The starting design is a 94-residue minibinder that lays its second and third helices against bacterial bS16, a protein of the small ribosomal subunit.

The target sequence is: MAVRIRMMRMGRKNRPFYRIGAFDAHEERDGMSIENLGTYDPMESNNEKQVTLKRERVDYWLSVGAKPTETVASIFKKLGIAFKK

The starting binder is: SLAEKEAEEIVREVLEDVKKYLRKLAKGEINPLEILVRVMRKFRRRMRRYPVKDEDLDIFEEAKNRLADKVEIGHKAIESPDYNEEKLFAELDQ

Backbone model:
Amino acid sequence: MAVRIRMMRMGRKNRPFYRIGAFDAHEERDGMSIENLGTYDPMESNNEKQVTLKRERVDYWLSVGAKPTETVASIFKKLGIAFKK
Amino acid sequence: SLAEKEAEEIVREVLEDVKKYLRKLAKGEINPLEILVRVMRKFRRRMRRYPVKDEDLDIFEEAKNRLADKVEIGHKAIESPDYNEEKLFAELDQ
């Protein structure tokens, strides 16, 4: 069983907006997430508002072995969220 | 509403699987990540029984989130020295 914490692109062509979620690695890439964990808005000028996360849910998923993608991992590092690799 | 009844029916069915997997977790036969994956796969399969409208997706999402919470509750309860299966399962039924 493998779970990735990754982004899914939402929104319109020239308005990038992402949902951050836990995804089953064996499901199709546009399938439903296991759990929605937050959002990332790269167009938000206030850095503190660019990312929203359900921190307790993120910490739990990480504690049971979910792995972030490189992009999500860089967000976690900036926010001080501990994770393995 | 109809969507709320449909979502609750799915929760009831999948919760029995949660209990089954938590018994296996207590025996060291499965890990919590496997439980979360299997539970959510079953929830998705059961959702296909219904013609879910876009306006009702939040209702099913909330039901799915409740099942994920129940898995964590069970996982933490099993790690407790006061662990009692009957007490846990009664709590999960709420």

Binder helix 2 sets mostly nonpolar side chains against the target's Met1, Val3, Ile34, Trp61 and Val64, and forms salt bridges with its Asp24 and Glu27. Helix 3 meets the target stretch from Met32 to Asn36, along with Arg57 and Tyr60 on a target helix. All structures and outcomes here are computed predictions, and none has been checked by experiment. Each variant is built on the best design so far, the incumbent, and compared with it.

Does p.Lys76Ile, in helix 3, give a binder at least as good as the start? No, it is predicted to fall short. The lysine lies against the ring of target Tyr60, whereas isoleucine finds no lasting contact, perhaps because its shorter, branched side chain cannot reach. The starting design remains the incumbent.

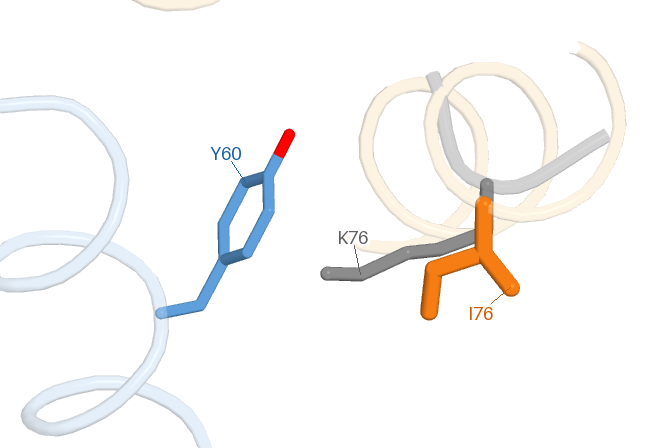
The p.Lys76Ile edit beside target Tyr60, with the old side chain gray, the new one orange and the target blue. Only one of the repeated predictions is pictured each time, with dashes for its possible hydrogen bonds; some don't hold up in repeat predictions, and the text doesn't count them.

Is the variant with p.Lys64Gly and p.Asp69Glu, both in helix 3, the better binder? Yes, it is predicted to be. Glycine gives up the lysine's contact with target Met32 and its hydrogen bonds to the backbone of Ser33 and Ile34. Binder Asp69 had a salt bridge with target Arg57; the longer glutamate rests against that arginine, near the like-charged target Glu35. Binder Arg44 trades its hydrogen bond to the target's Met32 backbone for a salt bridge with Asp24. These contacts do not readily explain the gain, and neither edit can be credited alone. Both are carried forward.

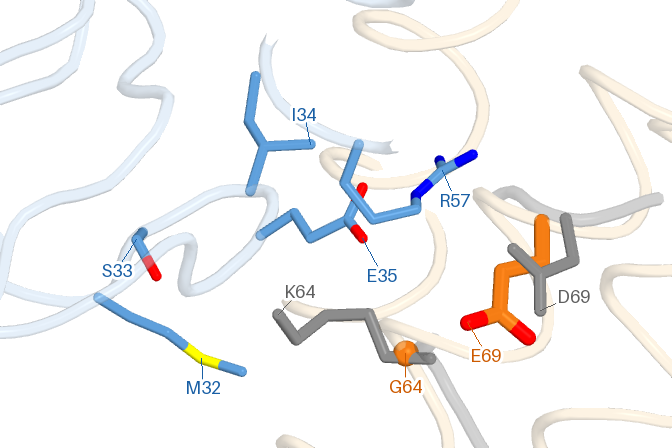
The p.Lys64Gly and p.Asp69Glu edits with target Met32, Ser33, Ile34, Glu35 and Arg57.

How do p.Glu72Met and p.His75Ala, further along helix 3, look for binding? Very poor: predicted binding deteriorates sharply. In the incumbent, Glu72 pairs with target Arg57, His75 hydrogen-bonds to target Tyr60, and both lean on that tyrosine. The variant cannot be placed reliably on the target. Removing these polar groups together is a plausible cause, though each edit's share is unknown. Neither is kept.

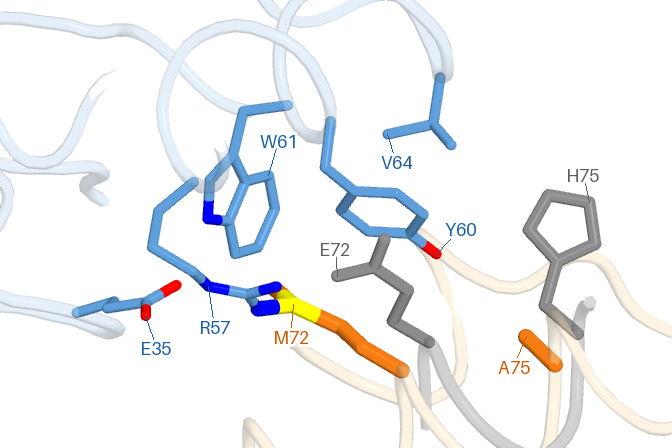
The p.Glu72Met and p.His75Ala edits with target residues including Arg57 and Tyr60.

With p.Leu33Arg and p.Leu36Val in helix 2, does the design bind less or more avidly than the incumbent? Far less avidly, by prediction. Both leucines touch target Trp61, and binder Leu33 also meets target Val3, Val64 and Gly65. No dependable bound arrangement emerges for the variant. A charge on this nonpolar patch is probably costly, and the shorter valine may loosen the fit as well. The pair is dropped.

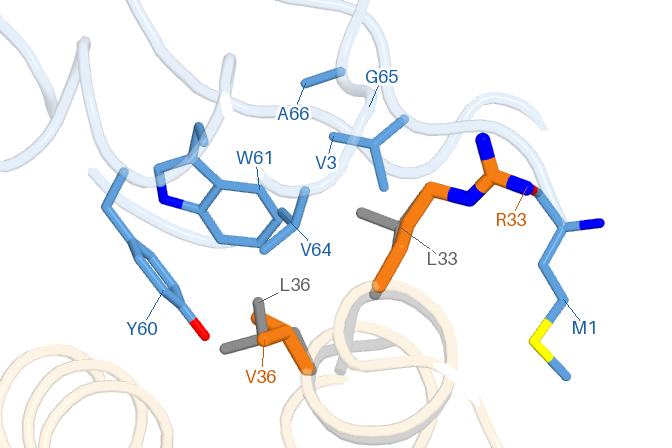
The p.Leu33Arg and p.Leu36Val edits with target residues including Val3, Trp61, Val64 and Gly65.

Does a variant with p.Met40Ile in helix 2 and p.Glu61Thr in helix 3 clear the bar set by the incumbent? No, its predicted binding falls short. Isoleucine keeps the methionine's contact with target Ile34. Threonine loses the glutamate's hydrogen bond to target Asn36 and only grazes that residue, Met32 and Ser33. Elsewhere, binder Phe43 and Arg44 gain contacts with target Met32, while binder Glu34 leaves target Met1 and the Arg44 bridge to target Asp24 breaks. Threonine may be too short here, but the edits cannot be separated, and both are discarded.

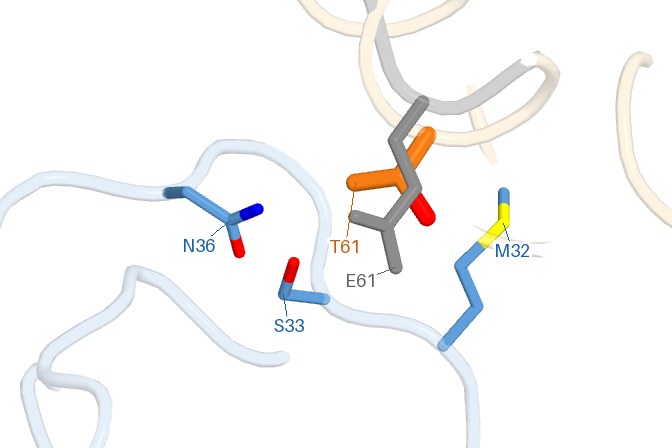
The p.Glu61Thr edit with target Met32, Ser33 and Asn36.

Is p.Glu61Lys predicted to make the better binder? No, it is predicted to be worse. Lysine touches target Met32, but gives up the hydrogen bond to target Asn36 and brings a positive charge near target Arg19. Binder Arg44 also loses its bridge to target Asp24. Repulsion and the missing polar contacts probably outweigh the new packing, and the incumbent stands.

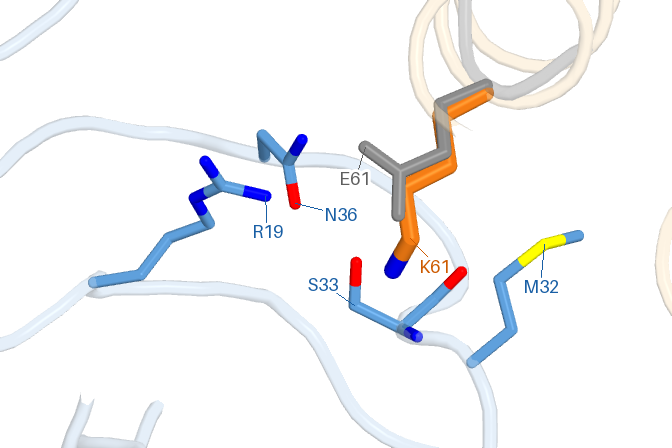
The p.Glu61Lys edit with target Arg19, Met32, Ser33 and Asn36.

How does p.Leu33Phe look for binding? Poor, with a large predicted loss. The ring keeps the leucine's contacts with target Val3, Trp61 and Val64, loses Gly65 and reaches Met1 and Ala2. Binder Leu36 gains target Tyr60, binder Arg44 bonds to the target's Met32 backbone, and binder Glu34 leaves target Met1. The contacts alone do not account for so large a drop; a bulky, flat ring may simply fit this patch badly. Leucine stays.

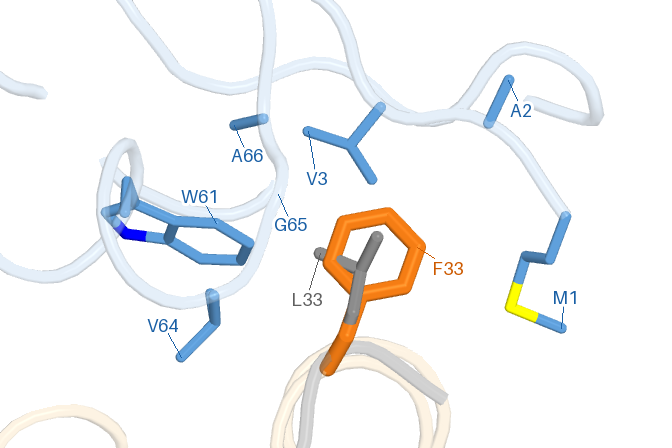
The p.Leu33Phe edit with target residues including Met1, Ala2, Val3, Trp61 and Val64.

Would p.Leu33Tyr together with p.Lys76Glu bind less or more avidly? Much less avidly, the prediction says. The incumbent's Leu33 sits on the nonpolar patch and its Lys76 on target Tyr60, but the variant has no trustworthy placement. Tyrosine plausibly shares phenylalanine's difficulty and adds a hydroxyl that is costly to bury, although the glutamate may contribute too. Neither edit is retained.

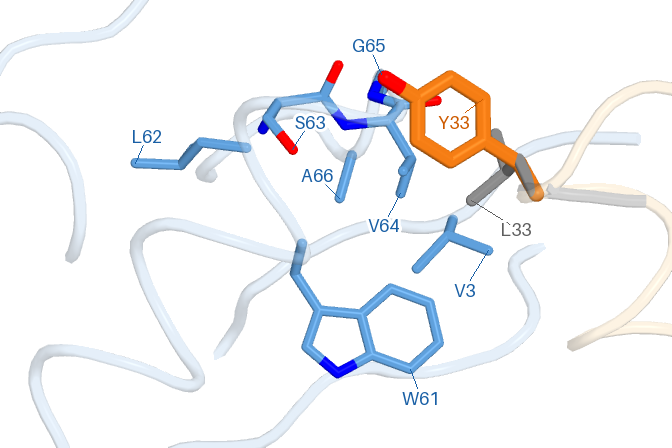
The p.Leu33Tyr edit, laid onto the earlier design's pose, with target residues including Val3, Trp61 and Val64.

Is the p.Glu61Gln variant at least as good as the incumbent? Yes, and it is predicted to surpass it. Where glutamate hydrogen-bonded to target Asn36, glutamine rests on target Met32 and Asn36 and bonds to both the side chain and backbone of Ser33. An amide can donate hydrogen bonds as well as accept them, which may be why it suits this site. Binder Ala68 also gains contact with target Glu35, and binder Arg44 switches from target Asp24 to the Met32 backbone. The edit is carried forward.

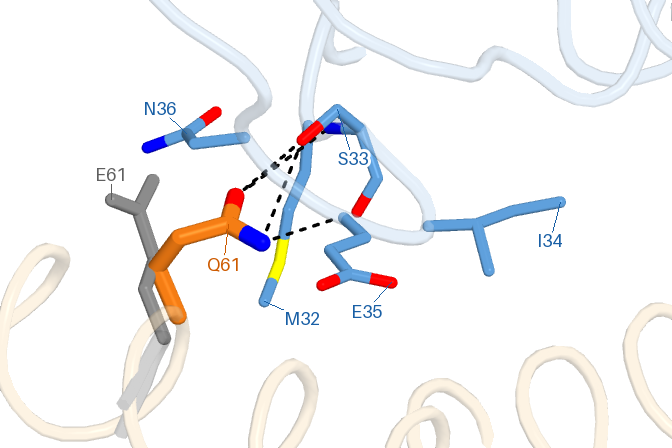
The p.Glu61Gln edit with the target stretch from Met32 to Asn36.

Is p.Met40Ala, in helix 2, the better binder here? Yes, predicted binding improves. Alanine touches target Ile34 just as methionine did, so the contacts leave the gain unexplained. One possibility is that a methyl group is enough, sparing the cost of fitting and immobilizing a long, flexible chain. This variant becomes the incumbent.

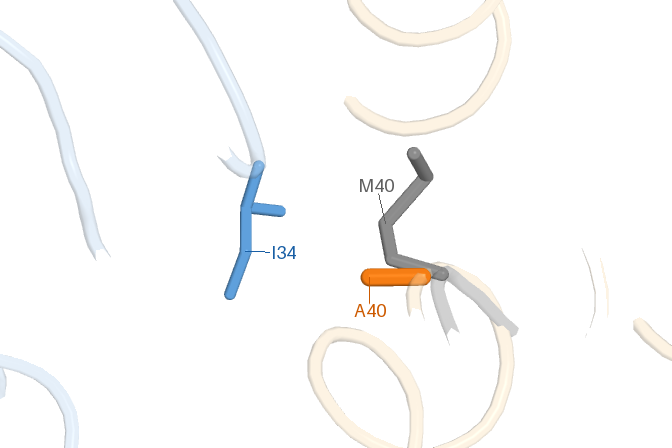
The p.Met40Ala edit with target Ile34.

How does p.Glu72Ala look? Unremarkable, with predicted binding about unchanged. Alanine still touches target Tyr60 but cannot form the salt bridge to target Arg57. The binder's Leu33, Arg44 and Lys76 also lose contacts with the target's Gly65, Met32 backbone and Tyr60, respectively. These interactions seem dispensable in this setting, which suggests that the earlier loss with p.Glu72Met and p.His75Ala involved more than the salt bridge. The incumbent keeps its glutamate.

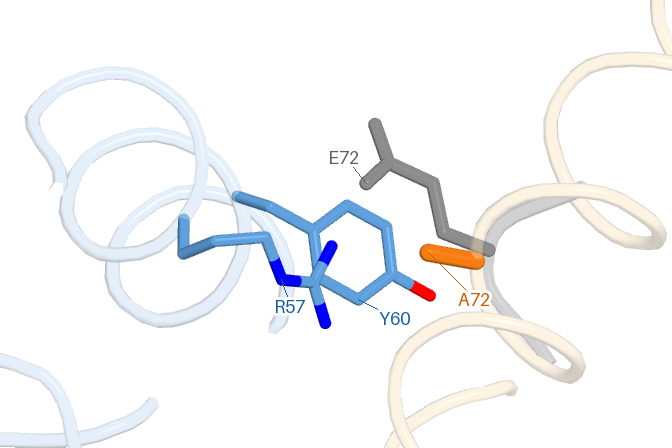
The p.Glu72Ala edit with target Arg57 and Tyr60.

Does the p.Lys76Phe variant hold the target less or more avidly? About equally avidly, as modelled. Phenylalanine preserves the lysine's contact with target Tyr60, and binder Phe43 picks up target Met32. The ring apparently has the reach that isoleucine lacked, but offers no clear advantage and is not adopted.

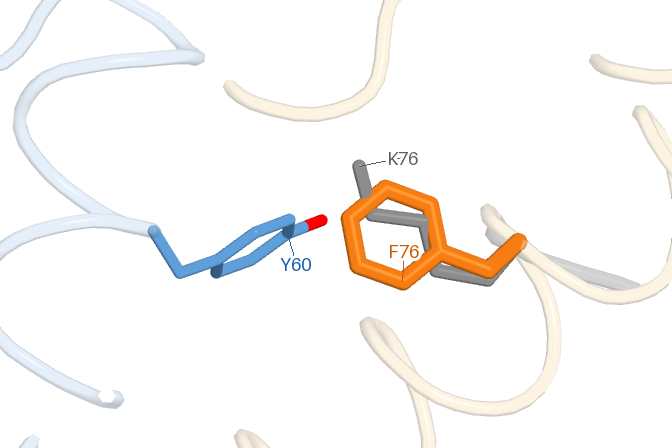
The p.Lys76Phe edit with target Tyr60.

Does combining p.Arg38Trp in helix 2 with p.Lys76Phe meet the incumbent's standard? Yes, it is predicted roughly to match it. Tryptophan lies against target Met1 as arginine did, and phenylalanine again takes over the contact with target Tyr60. Neither contact appears to need a positive charge. The incumbent is unchanged.

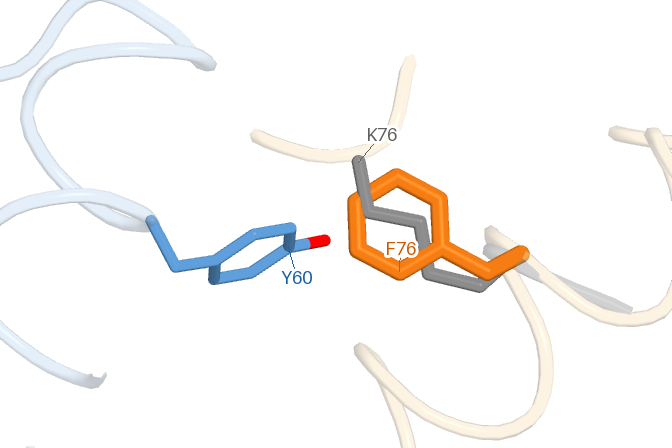
The p.Lys76Phe edit of this paired variant, with target Tyr60.

Is p.Arg41Asn, also in helix 2, expected to bind better? No, it is predicted to be comparable. Arginine forms salt bridges with target Asp24 and Glu27, which the short, neutral asparagine hardly reaches. Binder Leu33 also slips from target Val64 and Gly65, and binder Arg44 loses its bond to the target's Met32 backbone. The contacts would suggest a loss, but salt bridges often add little when water competes for the charges. Arginine stays.

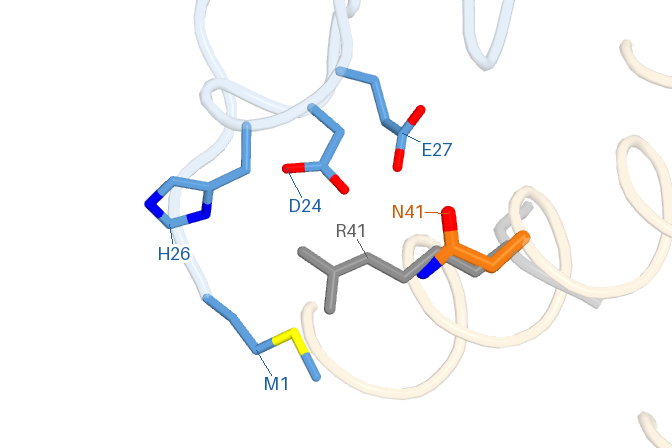
The p.Arg41Asn edit with target Met1, Asp24, His26 and Glu27.

How does p.Asn65Asp in helix 3 look for binding? Essentially neutral in the prediction. Like asparagine, aspartate rests on target Glu35 and hydrogen-bonds to the backbone of target Asn36. Their shared shape and ability to accept a hydrogen bond seem to matter more than charge. The edit is not taken up.

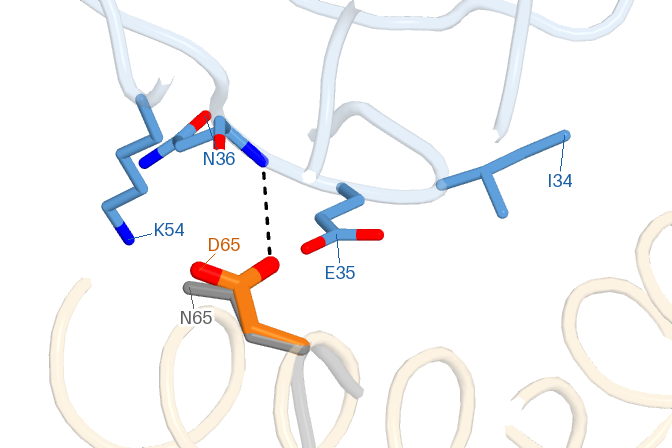
The p.Asn65Asp edit with target Ile34, Glu35, Asn36 and Lys54.

Does p.Leu36Pro make the design bind less or more avidly? Less avidly, as computed. Proline still touches target Trp61, and binder Glu72 gains packing against target Arg57, but binder Pro32 loses target Val64. Proline lacks the backbone hydrogen that a helix uses for bonding, so it may distort this part of helix 2. Leucine is retained.

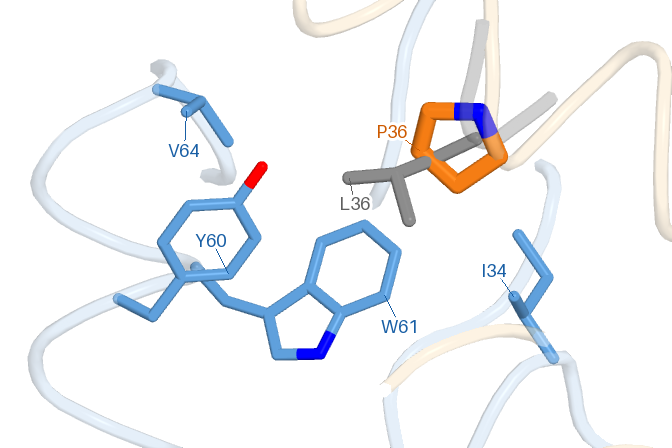
The p.Leu36Pro edit with target Ile34, Tyr60, Trp61 and Val64.

Can p.Pro32Leu, early in helix 2, at least equal the incumbent? No, it is predicted to fall far short. Proline sits against target Val64, while the leucine variant yields no reliable complex from which to read contacts. Proline often suits the beginning of a helix, and its compact ring may help position the neighboring residues. The edit is rejected.

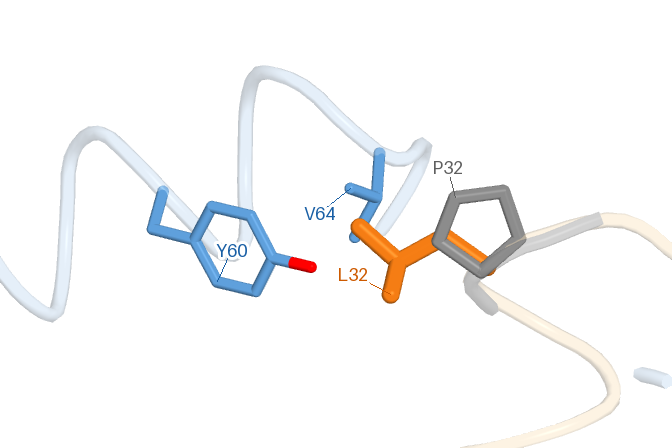
The p.Pro32Leu edit, laid onto the earlier design's pose, with target Tyr60 and Val64.

The best design overall carries p.Met40Ala, p.Glu61Gln, p.Lys64Gly and p.Asp69Glu. It is predicted to bind far better than the start, and its interface is modelled with confidence.

Its sequence is: SLAEKEAEEIVREVLEDVKKYLRKLAKGEINPLEILVRVARKFRRRMRRYPVKDEDLDIFQEAGNRLAEKVEIGHKAIESPDYNEEKLFAELDQ

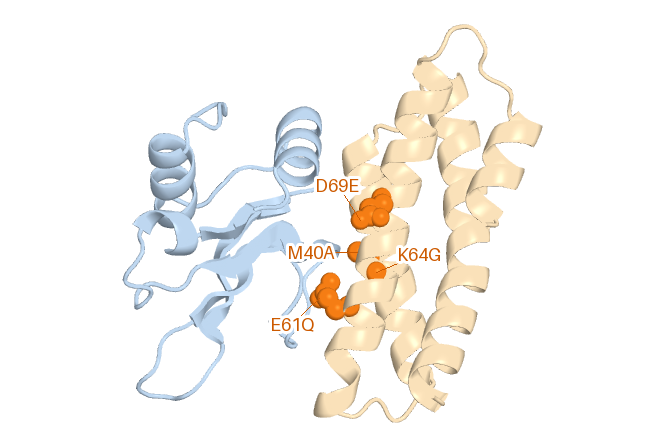
The whole final complex, with the target pale blue, the binder pale orange and the side chains that differ from the start as orange spheres.

Against this target, the predictions favor a closely fitted nonpolar group of binder Pro32, Leu33 and Leu36 over target Val3, Trp61 and Val64. They prefer a small alanine to methionine at binder position 40, facing target Ile34, and a neutral glutamine at 61 that can hydrogen-bond to target Ser33. Binder Gly64 and Glu69 are supported only as a pair. Beside target Tyr60, they favor lysine or phenylalanine at binder position 76, and keeping binder His75 is prudent, although it is never changed alone.

There is more latitude at binder positions 38, 41 and 65, and alanine is tolerated at 72, so individual salt bridges appear less important than fit. On the binder, the predictions argue against leucine at 32, aromatic rings and probably a charge at 33, proline at 36, lysine at 61, isoleucine at 76, and stripping the polar groups from 72 and 75 together.